# Designing an antibody Fv against BolA-like protein 2

The target is BolA-like protein 2 from Endopterygota: MYVCCYKEKNWSTLKSSYQEVVDESDGCGIKFSVIVVSSAFEGKPLIHRHRSIHSLLEEELKTIHAFKQKTLTPAEWEGKKEMIKSSTS

The starting Fv, numbered sequentially along each chain: VH: DVQLQESGPSLVKPSQTLSLTCSVTGDSSDDYAWSWIRKFPGNRLEYMGYVFRSGYAEYNPSLKSRISITRDTSKNQYYLDLNSVTTEDTATYYCANEDLEYWGQGTLVTVSA VL: DIVLTQSPATLSVTPGNSVSLSCRASQSVNNFLHWYQQKSHESPRLLIKAASTRASGIPSRFSGSGSGTDFTLSINSVETEDFGMYFCQQFKTLLFTFGGGTKLEIK

A model of the two together, with the target as the first chain:
Amino acid sequence: MYVCCYKEKNWSTLKSSYQEVVDESDGCGIKFSVIVVSSAFEGKPLIHRHRSIHSLLEEELKTIHAFKQKTLTPAEWEGKKEMIKSSTS
Amino acid sequence: DVQLQESGPSLVKPSQTLSLTCSVTGDSSDDYAWSWIRKFPGNRLEYMGYVFRSGYAEYNPSLKSRISITRDTSKNQYYLDLNSVTTEDTATYYCANEDLEYWGQGTLVTVSA
Amino acid sequence: DIVLTQSPATLSVTPGNSVSLSCRASQSVNNFLHWYQQKSHESPRLLIKAASTRASGIPSRFSGSGSGTDFTLSINSVETEDFGMYFCQQFKTLLFTFGGGTKLEIK
């Protein structure tokens, strides 16, 4: 299972305005990162935002060795998008 | 609504693994994460990490080489393992629910030769 | 890490008087800050959620205010049962952090 399965996921339950899924594997397809931008994260601490992702991706995460996530509101995204896109992970 | 109780040994020798169990009763359906916190002599609190219901865990970076937090959802139990302990790990250990609203009673673990 | 600095470290008060306890964060935590009370040999008790909301069963003499980096816990007309330790805790980031505490003691 690869990046396309994550991209086919229904993100509407998170009210996502942007999502990016990157396969960071050395060819194994088992290391992924996601960026999710959603207004549903407004007023939410990181642990609540992250549990929402883990609930949505519960089946997919069973086969993944490493998973990183960035969860942002639209306002946070506008202030950080250039820095995040420059890969300063 | 949620009650938590820590259990495990009260005395552990240096270099051993400290292993604790958090038993959860009551209505825990609203919680997806379970946390371990410790309080050192001198009243300093340290958040150790959490485990999601899915089994995914995150740890305090200062502990991440030594800590493991796991769960058994069928028993509604959550486990802390801390490897290679020293006397500096002597503390009262607490488990808590996701939002740290409900805490267990705490268990004092002394690390001594 | 977000460092929470509580002041004063110790606060002596005569019962019946009112007090304010301070918690200052090294960076903004929005309103993601809890206040706890811990008496000797007890577990922490949640007093104030998210800077200003009293937890269930907490007397109205306790109130919280502030946002961003500066937070205050107020206790109107302190009662003898209120003596003990008070901690703030931020939950904005995945690594939750706690303040060093304020000891409230009888004058």
């Amino acid at each position: 299972m690869y990046v396309c399965c994550y991209k086919e996921k229904n993100w509407s339950t998170l009210k996502s305005s942007y999502q990016e899924v990157v396969d960071e594997s050395d060819g194994c397809g088992i290391k992924f990162s996601v960026i999710v931008v959603s207004s549903a994260f407004e007023g939410k601490p990181l642990i609540h935002r992250h549990r929402s992702i883990h609930s949505l991706l519960e089946e997919e995460l069973k086969t993944i060795h490493a998973f990183k996530q960035k969860t942002l509101t639209p306002a946070e995204w506008e202030g950080k998008k250039e820095m995040i896109k420059s890969s300063t992970s | 609504d949620v009650q938590l109780q820590e259990s495990g040994p009260s005395l552990v020798k240096p270099s051993q693994t400290l292993s604790l169990t958090c038993s959860v009763t009551g209505d825990s359906s609203d919680d997806y994460a379970w946390s371990w916190i410790r309080k050192f002599p001198g009243n300093r609190l340290e958040y150790m990490g959490y485990v999601f219901r899915s089994g995914y865990a995150e740890y305090n970076p200062s502990l991440k080489s030594r800590i493991s937090i796991t769960r058994d959802t069928s028993k509604n139990q959550y486990y802390l393992d801390l490897n290679s302990v020293t006397t500096e790990d002597t503390a009262t250990y607490y488990c808590a629910n996701e939002d740290l609203e409900y805490w267990g009673q705490g268990t004092l673990v002394t690390v001594s030769a | 890490d977000i460092v929470l600095t509580q002041s004063p470290a110790t606060l002596s008060v005569t019962p019946g008087n009112s007090v304010s306890l301070s918690c200052r964060a090294s960076q903004s935590v929005n309103n993601f800050l809890h206040w706890y009370q811990q008496k000797s040999h007890e577990s922490p008790r949640l007093l104030i959620k998210a800077a200003s909301t009293r937890a269930s069963g907490i007397p109205s003499r306790f109130s919280g205010s502030g946002s961003g980096t500066d937070f205050t816990l107020s206790i109107n007309s302190v009662e003898t049962e209120d003596f003990g330790m008070y901690f703030c805790q931020q939950f904005k980031t995945l690594l939750f952090t706690f303040g060093g505490g304020t000891k409230l003691e009888i004058k």

All structures and outcomes here are computed predictions, untested by experiment.

## Step 1: Heavy-chain Y56Q

Heavy-chain Y56 rests against target H54. Binding is evaluated for Y56Q, which is predicted neither to help nor to hurt.

Glutamine keeps that contact and hydrogen-bonds to the backbone of target L61 and I64, while heavy-chain S54 gains contact with target L61. The new bonds may only repay the cost of shedding water. The starting sequence remains the working design.

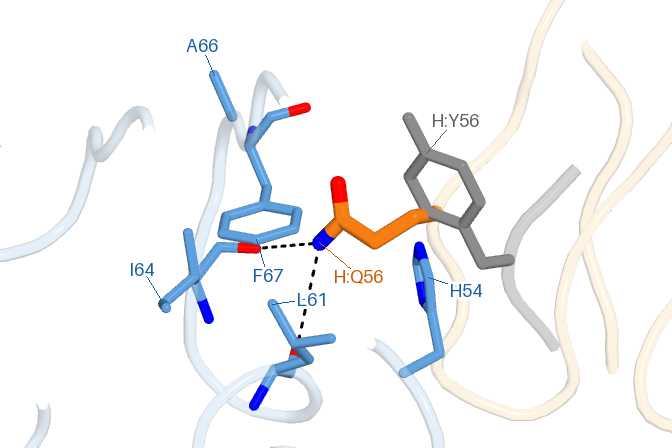
Heavy-chain Y56Q, with the old side chain gray, the new one orange, and target residues including H54, L61 and I64 blue. In every panel, a dashed line is a polar contact in that particular model; the description keeps to bonds found in a majority of the models.

## Step 2: Heavy-chain D30E, Y32L and F52L

Heavy-chain D30 grazes target R51, Y32 contacts target R51 and H54, and F52 spans target I47, H50, R51 and H54. Swap in these mutations and the Fv ends up a weaker predicted binder.

No reliable pose emerges. Losing two aromatic faces is a plausible cause, but no mutation can be singled out.

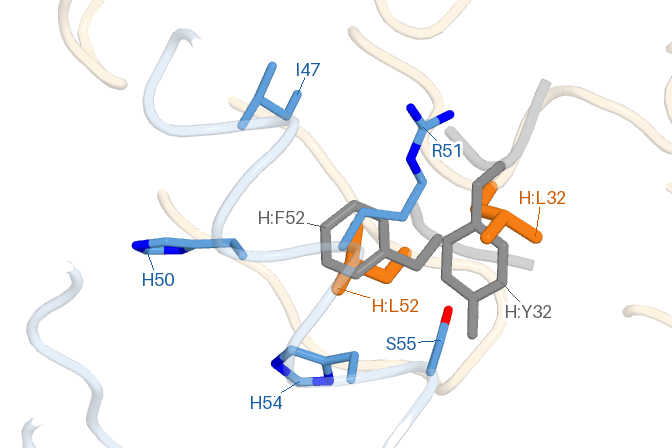
Heavy-chain F52L and Y32L near target I47, H50, R51 and H54.

## Step 3: Heavy-chain D30T

Heavy-chain D30 only brushes target R51. Summary for D30T: a neutral change in predicted binding.

Threonine is equally peripheral, suggesting that the charge here contributes little. D30 stays.

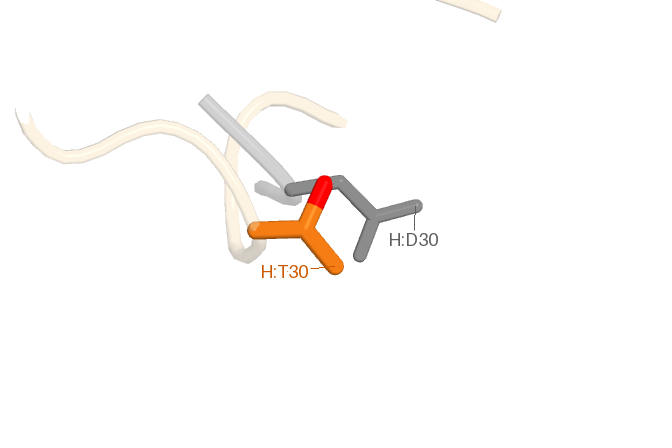
Heavy-chain D30T, with no target residue close enough to draw.

## Step 4: Heavy-chain E98D, light-chain F32Y and L94G

Heavy-chain E98 forms a salt bridge with target R51. Light-chain F32 covers the target's G43–P45 loop, and light-chain L94 meets target L46, I47 and H50. Binding is modelled for the combination, which hurts it severely.

The complex cannot be placed with confidence. The shorter acid might miss its partner, and glycine removes a side chain, but the effects are inseparable.

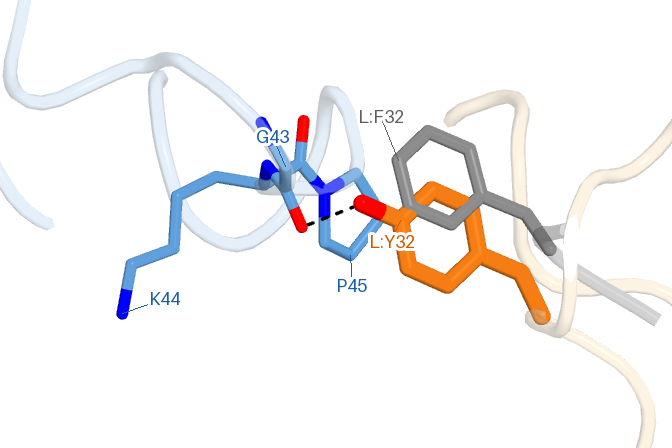
Light-chain F32Y beside target G43, K44 and P45.

## Step 5: Heavy-chain A33M and Y56I, light-chain K92V

Heavy-chain A33 grazes target I47, heavy-chain Y56 contacts target H54, and light-chain K92 shares a backbone hydrogen bond with target L46. Swap in the mutations and the Fv is expected to bind much like the working design.

Methionine presses on target I47, and isoleucine adds target A66 and F67. However, the backbone bond disappears, heavy-chain Y50 loses target I47, and heavy-chain F52 loses target H50 and R51. Gains and losses may cancel, and nothing is kept.

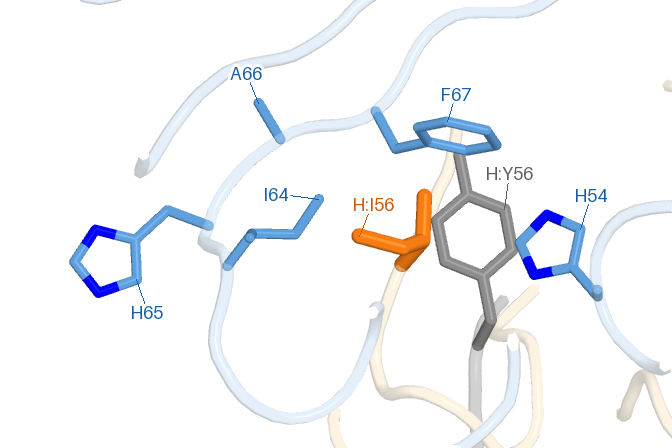
Heavy-chain Y56I near target H54, A66 and F67.

## Step 6: Heavy-chain A33I and Y56Q, light-chain L94Y

Heavy-chain A33 skims target I47, heavy-chain Y56 touches target H54, and light-chain L94 lies against target L46, I47 and H50. Summary for this trio: a neutral prediction, so it is set aside.

Isoleucine contacts target I47 and R51, and glutamine repeats its step 1 bonds. Heavy-chain D30, Y32 and R53 gain polar links to target R51, S55 and E58, respectively. The new tyrosine only grazes target L46, possibly offsetting those gains.

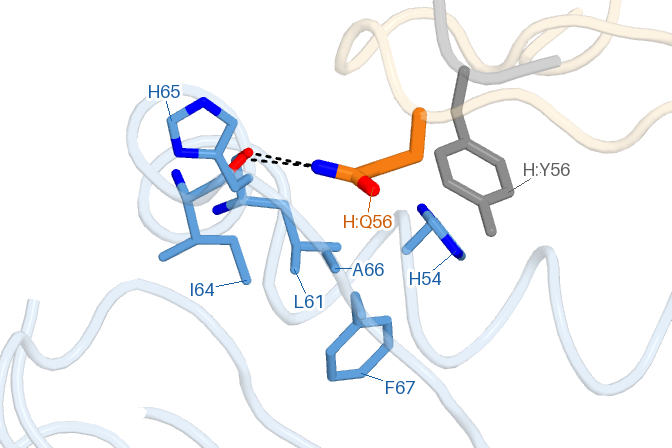
Heavy-chain Y56Q near target H54, L61 and I64.

## Step 7: Heavy-chain Y50K, light-chain T93D and L94A

Heavy-chain Y50 contacts target I47, light-chain T93 brushes target L46, and light-chain L94 covers both plus target H50. Binding is computed for these mutations, which hurt it greatly.

Without a dependable pose, the cause is uncertain. Added charges and a trimmed side chain probably suit this hydrophobic patch poorly.

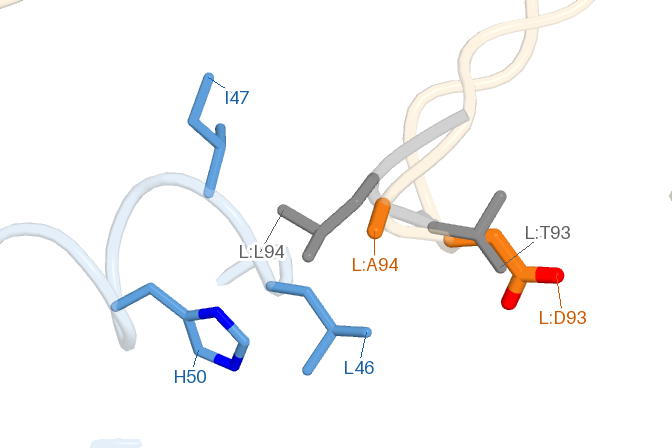
Light-chain L94A and T93D, laid onto the earlier design's pose, near target L46, I47 and H50.

## Step 8: Heavy-chain Y56L

Heavy-chain Y56 leans on target H54. Swap in leucine and predicted binding ends up about level with the working design.

Leucine adds target L61 and F67, and heavy-chain E98 reaches target I47. These extra contacts do not explain the unchanged result. Tyrosine stays.

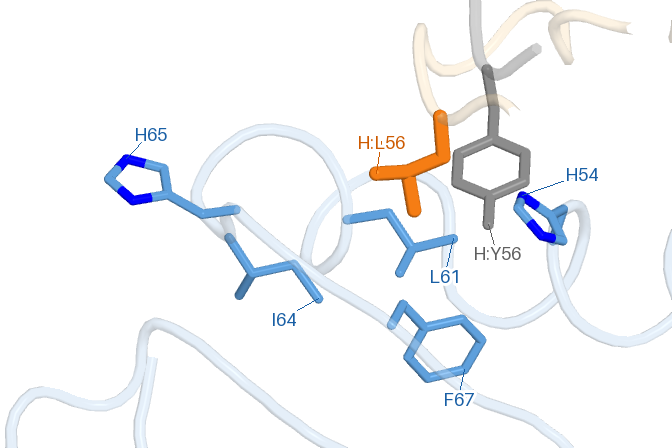
Heavy-chain Y56L beside target H54, L61 and F67.

## Step 9: Light-chain L94N

Light-chain L94 sits against target L46, I47 and H50. Summary for L94N: a predicted improvement, which joins the working design.

Asparagine still contacts target L46 and I47, and hydrogen-bonds to the I47 backbone and to H50. Backbone groups near the start of a helix often lack partners, so the amide probably satisfies polar groups that leucine cannot.

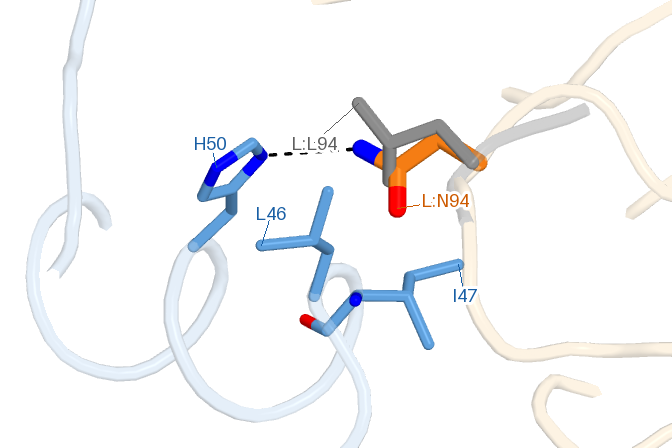
Light-chain L94N beside target L46, I47 and H50.

## Step 10: Heavy-chain Y56H

Heavy-chain Y56 still touches target H54. Binding is modelled for Y56H, which neither helps nor hurts.

Histidine makes the same contact, so either ring apparently serves. The mutation is not kept.

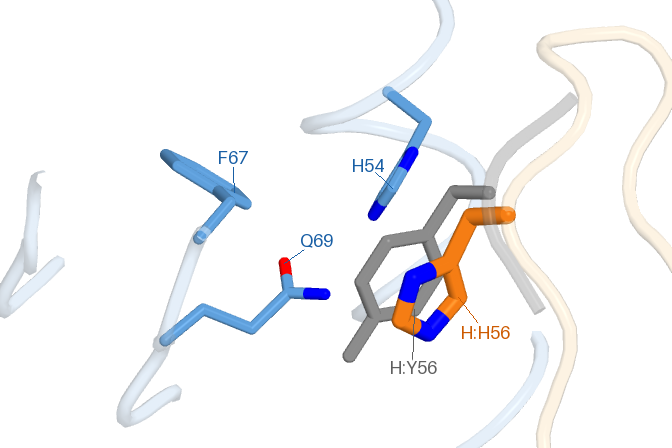
Heavy-chain Y56H near target H54, F67 and Q69.

## Step 11: Heavy-chain Y50D and F52M, light-chain F96I

All three original rings contact target I47, and heavy-chain F52 also meets target H50, R51 and H54. Swap in the mutations and the Fv ends up a far weaker predicted binder.

The pose shifts. Aspartate forms a salt bridge with target R51, methionine retains only target R51 and H54, and isoleucine keeps target I47. Heavy-chain Y32 loses target R51 and H54. Dismantling the aromatic cluster likely costs more than the salt bridge returns.

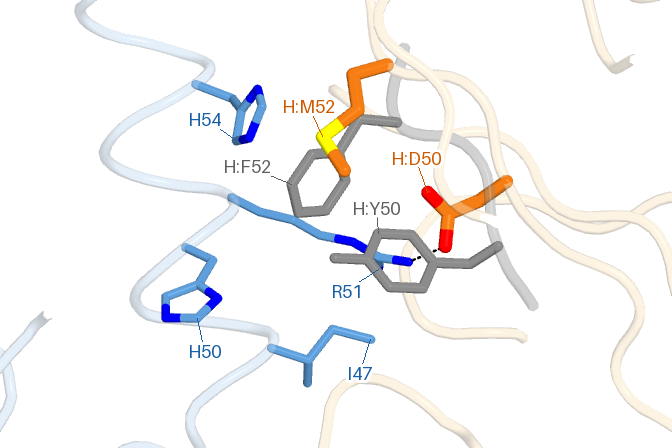
Heavy-chain F52M and Y50D near target I47, H50, R51 and H54.

## Step 12: Heavy-chain E98Q and D99L, light-chain F91Y

Heavy-chain E98 pairs with target R51, heavy-chain D99 hydrogen-bonds to target H48, and light-chain F91 rests on target P45. Summary for this set: a predicted setback.

Glutamine replaces the salt bridge with a hydrogen bond, leucine touches target H48 without bonding, and tyrosine keeps target P45. Losing the acids is a plausible cause, though neither is tested alone.

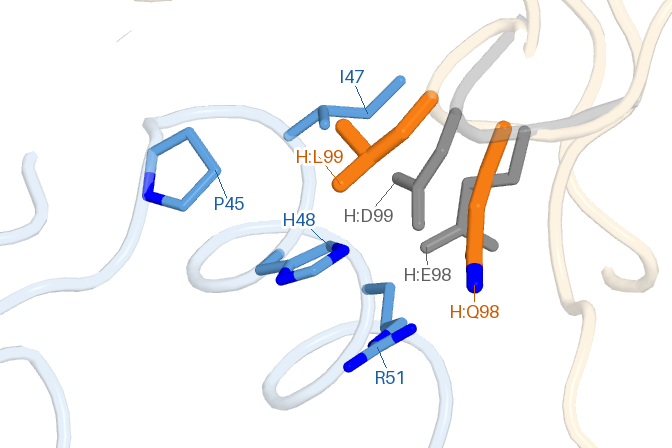
Heavy-chain E98Q and D99L near target H48 and R51.

## Step 13: Heavy-chain Y32E and E98W, light-chain N94I

Heavy-chain Y32 contacts target R51, H54 and S55, heavy-chain E98 pairs with target R51, and light-chain N94 bonds to target I47 and H50. Swap in these mutations and predicted binding ends up much weaker.

Glutamate scarcely reaches target S55. Tryptophan and isoleucine both contact target I47 and H50, but the original polar bonds vanish, and heavy-chain Y50 and F52 lose target I47. A new salt bridge from heavy-chain D99 to target R51 apparently cannot compensate.

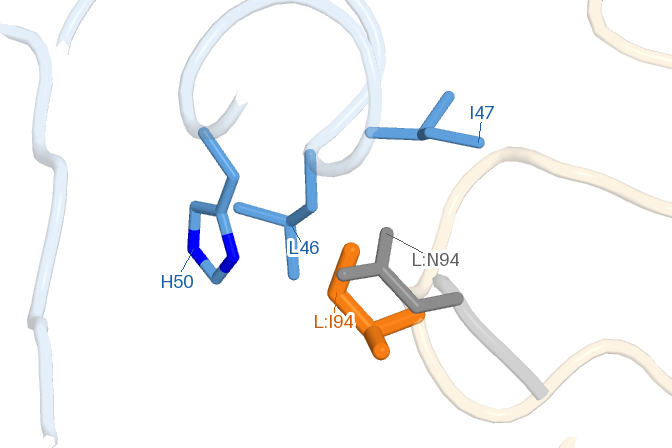
Light-chain N94I beside target L46, I47 and H50.

## Step 14: Heavy-chain S54K

Heavy-chain S54 hydrogen-bonds to target H54. Binding is computed for S54K, which hurts it sharply.

Lysine trades that bond for a salt bridge with target E58, and heavy-chain Y32 loses target H54. The contacts hardly explain so large a drop, though a long, charged side chain may disturb its neighbours.

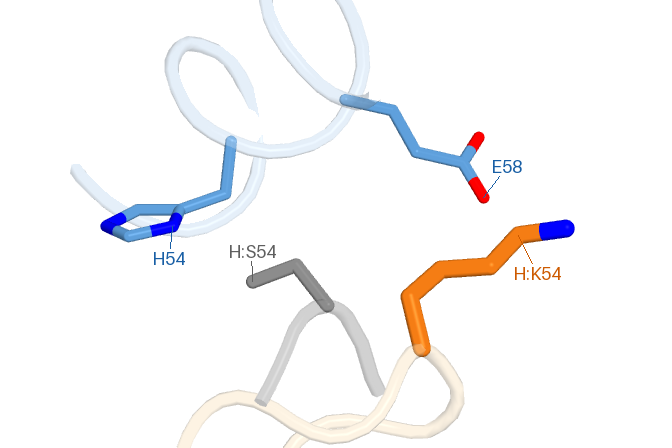
Heavy-chain S54K near target H54 and E58.

## Step 15: Heavy-chain Y32W and A33G, light-chain N94S

Heavy-chain Y32 covers target R51, H54 and S55, heavy-chain A33 grazes target I47, and light-chain N94 bonds to target I47 and H50. Summary for the combination: a setback in predicted binding.

Tryptophan exchanges target H54 for target E58, glycine makes no lasting contact, and serine merely brushes target L46. Heavy-chain E58 gains a hydrogen bond to target H50. Losing the asparagine's bonds may contribute to the decline.

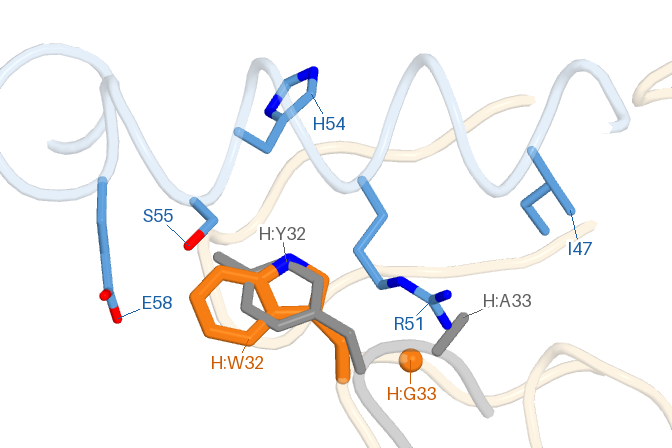
Heavy-chain Y32W and A33G near target I47, R51, S55 and E58.

## Step 16: Heavy-chain F52W, S54A and Y56F

Heavy-chain F52 spans target I47, H50, R51 and H54, while heavy-chain S54 and Y56 both engage target H54. Swap in all three mutations and the Fv ends up a stronger predicted binder, becoming the working design.

Tryptophan keeps the same partners, alanine meets target L61, and phenylalanine settles against target L61 and I64–F67. Heavy-chain Y32 gains hydrogen bonds to target S55 and E58, and heavy-chain R53 pairs with target E58, although light-chain K92 loses its backbone bond. Broader hydrophobic coverage probably helps, but credit belongs to the set.

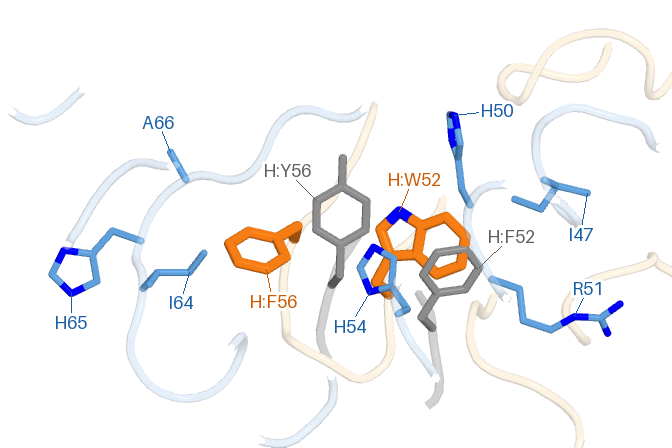
Heavy-chain F52W and Y56F near target I47, R51, H54, I64 and A66.

## Step 17: Heavy-chain W52Q

Heavy-chain W52 lies across target I47, H50, R51 and H54. Binding is modelled for W52Q, which hurts it greatly.

No trustworthy pose results. This single mutation suggests that the target helix needs a broad ring here, consistent with steps 2 and 11.

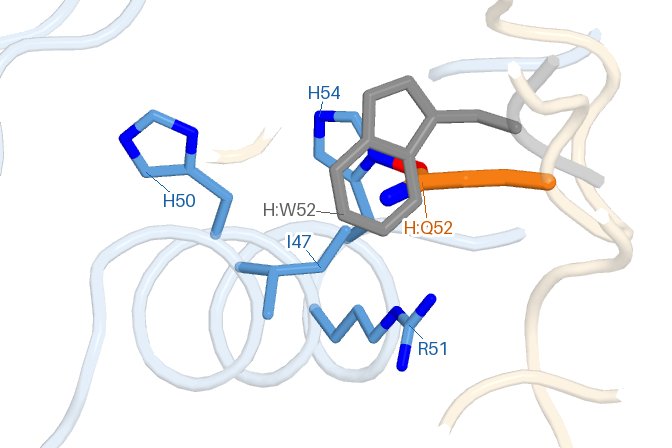
Heavy-chain W52Q near target I47, H50, R51 and H54.

## Step 18: Heavy-chain F56R

Heavy-chain F56 covers target L61 and I64–F67. Swap in arginine and the Fv ends up a weaker predicted binder.

Arginine bonds to the backbone of target I64 and H65 and keeps target A66 and F67, but leaves L61. Heavy-chain Y32 loses target H54 and E58, despite new contacts from heavy-chain W52 and A54. A charge probably suits this largely nonpolar patch poorly, and phenylalanine stays.

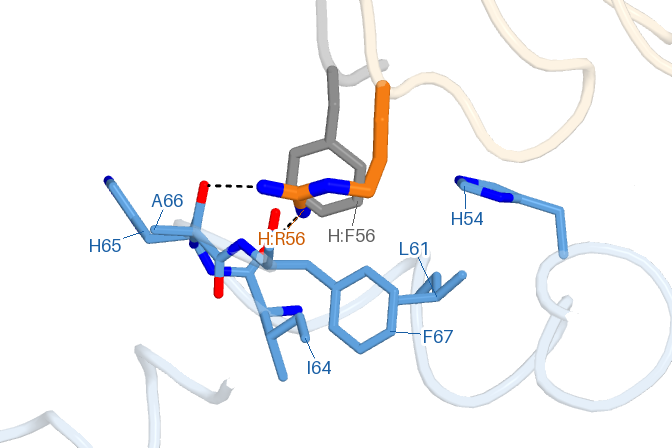
Heavy-chain F56R beside target L61, I64, H65, A66 and F67.

## What this target wants

The best design comes from step 16 and carries light-chain L94N with heavy-chain F52W, S54A and Y56F: VH: DVQLQESGPSLVKPSQTLSLTCSVTGDSSDDYAWSWIRKFPGNRLEYMGYVWRAGFAEYNPSLKSRISITRDTSKNQYYLDLNSVTTEDTATYYCANEDLEYWGQGTLVTVSA VL: DIVLTQSPATLSVTPGNSVSLSCRASQSVNNFLHWYQQKSHESPRLLIKAASTRASGIPSRFSGSGSGTDFTLSINSVETEDFGMYFCQQFKTNLFTFGGGTKLEIK

It is predicted to bind far better than the starting Fv, with moderate confidence in the modelled interface.

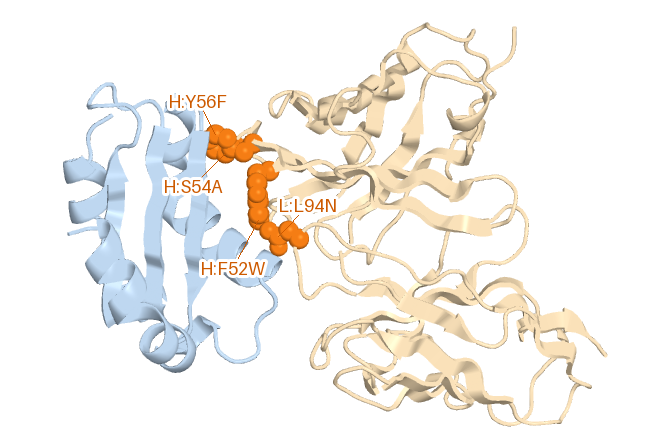
The final complex, with the target pale blue, the binder pale orange, and side chains that differ from the start as orange spheres.

The predictions favor aromatic rings against the target's I47–H54 helical face, most clearly at heavy-chain 52, supported by heavy-chain Y32 and Y50 and light-chain F96. Light-chain F32 and F91 cover the loop around target P45. Polar needs appear best met by asparagine at light-chain 94 and, judging from combined mutations, acids at heavy-chain 98 and 99 facing target R51 and H48.

Heavy-chain 54 seems to prefer a small residue. Heavy-chain 56 tolerates several uncharged side chains, with phenylalanine in the best combination. The predictions argue against stripping the central rings, placing long positive side chains at heavy-chain 54 or 56, or sacrificing established contacts for a new salt bridge.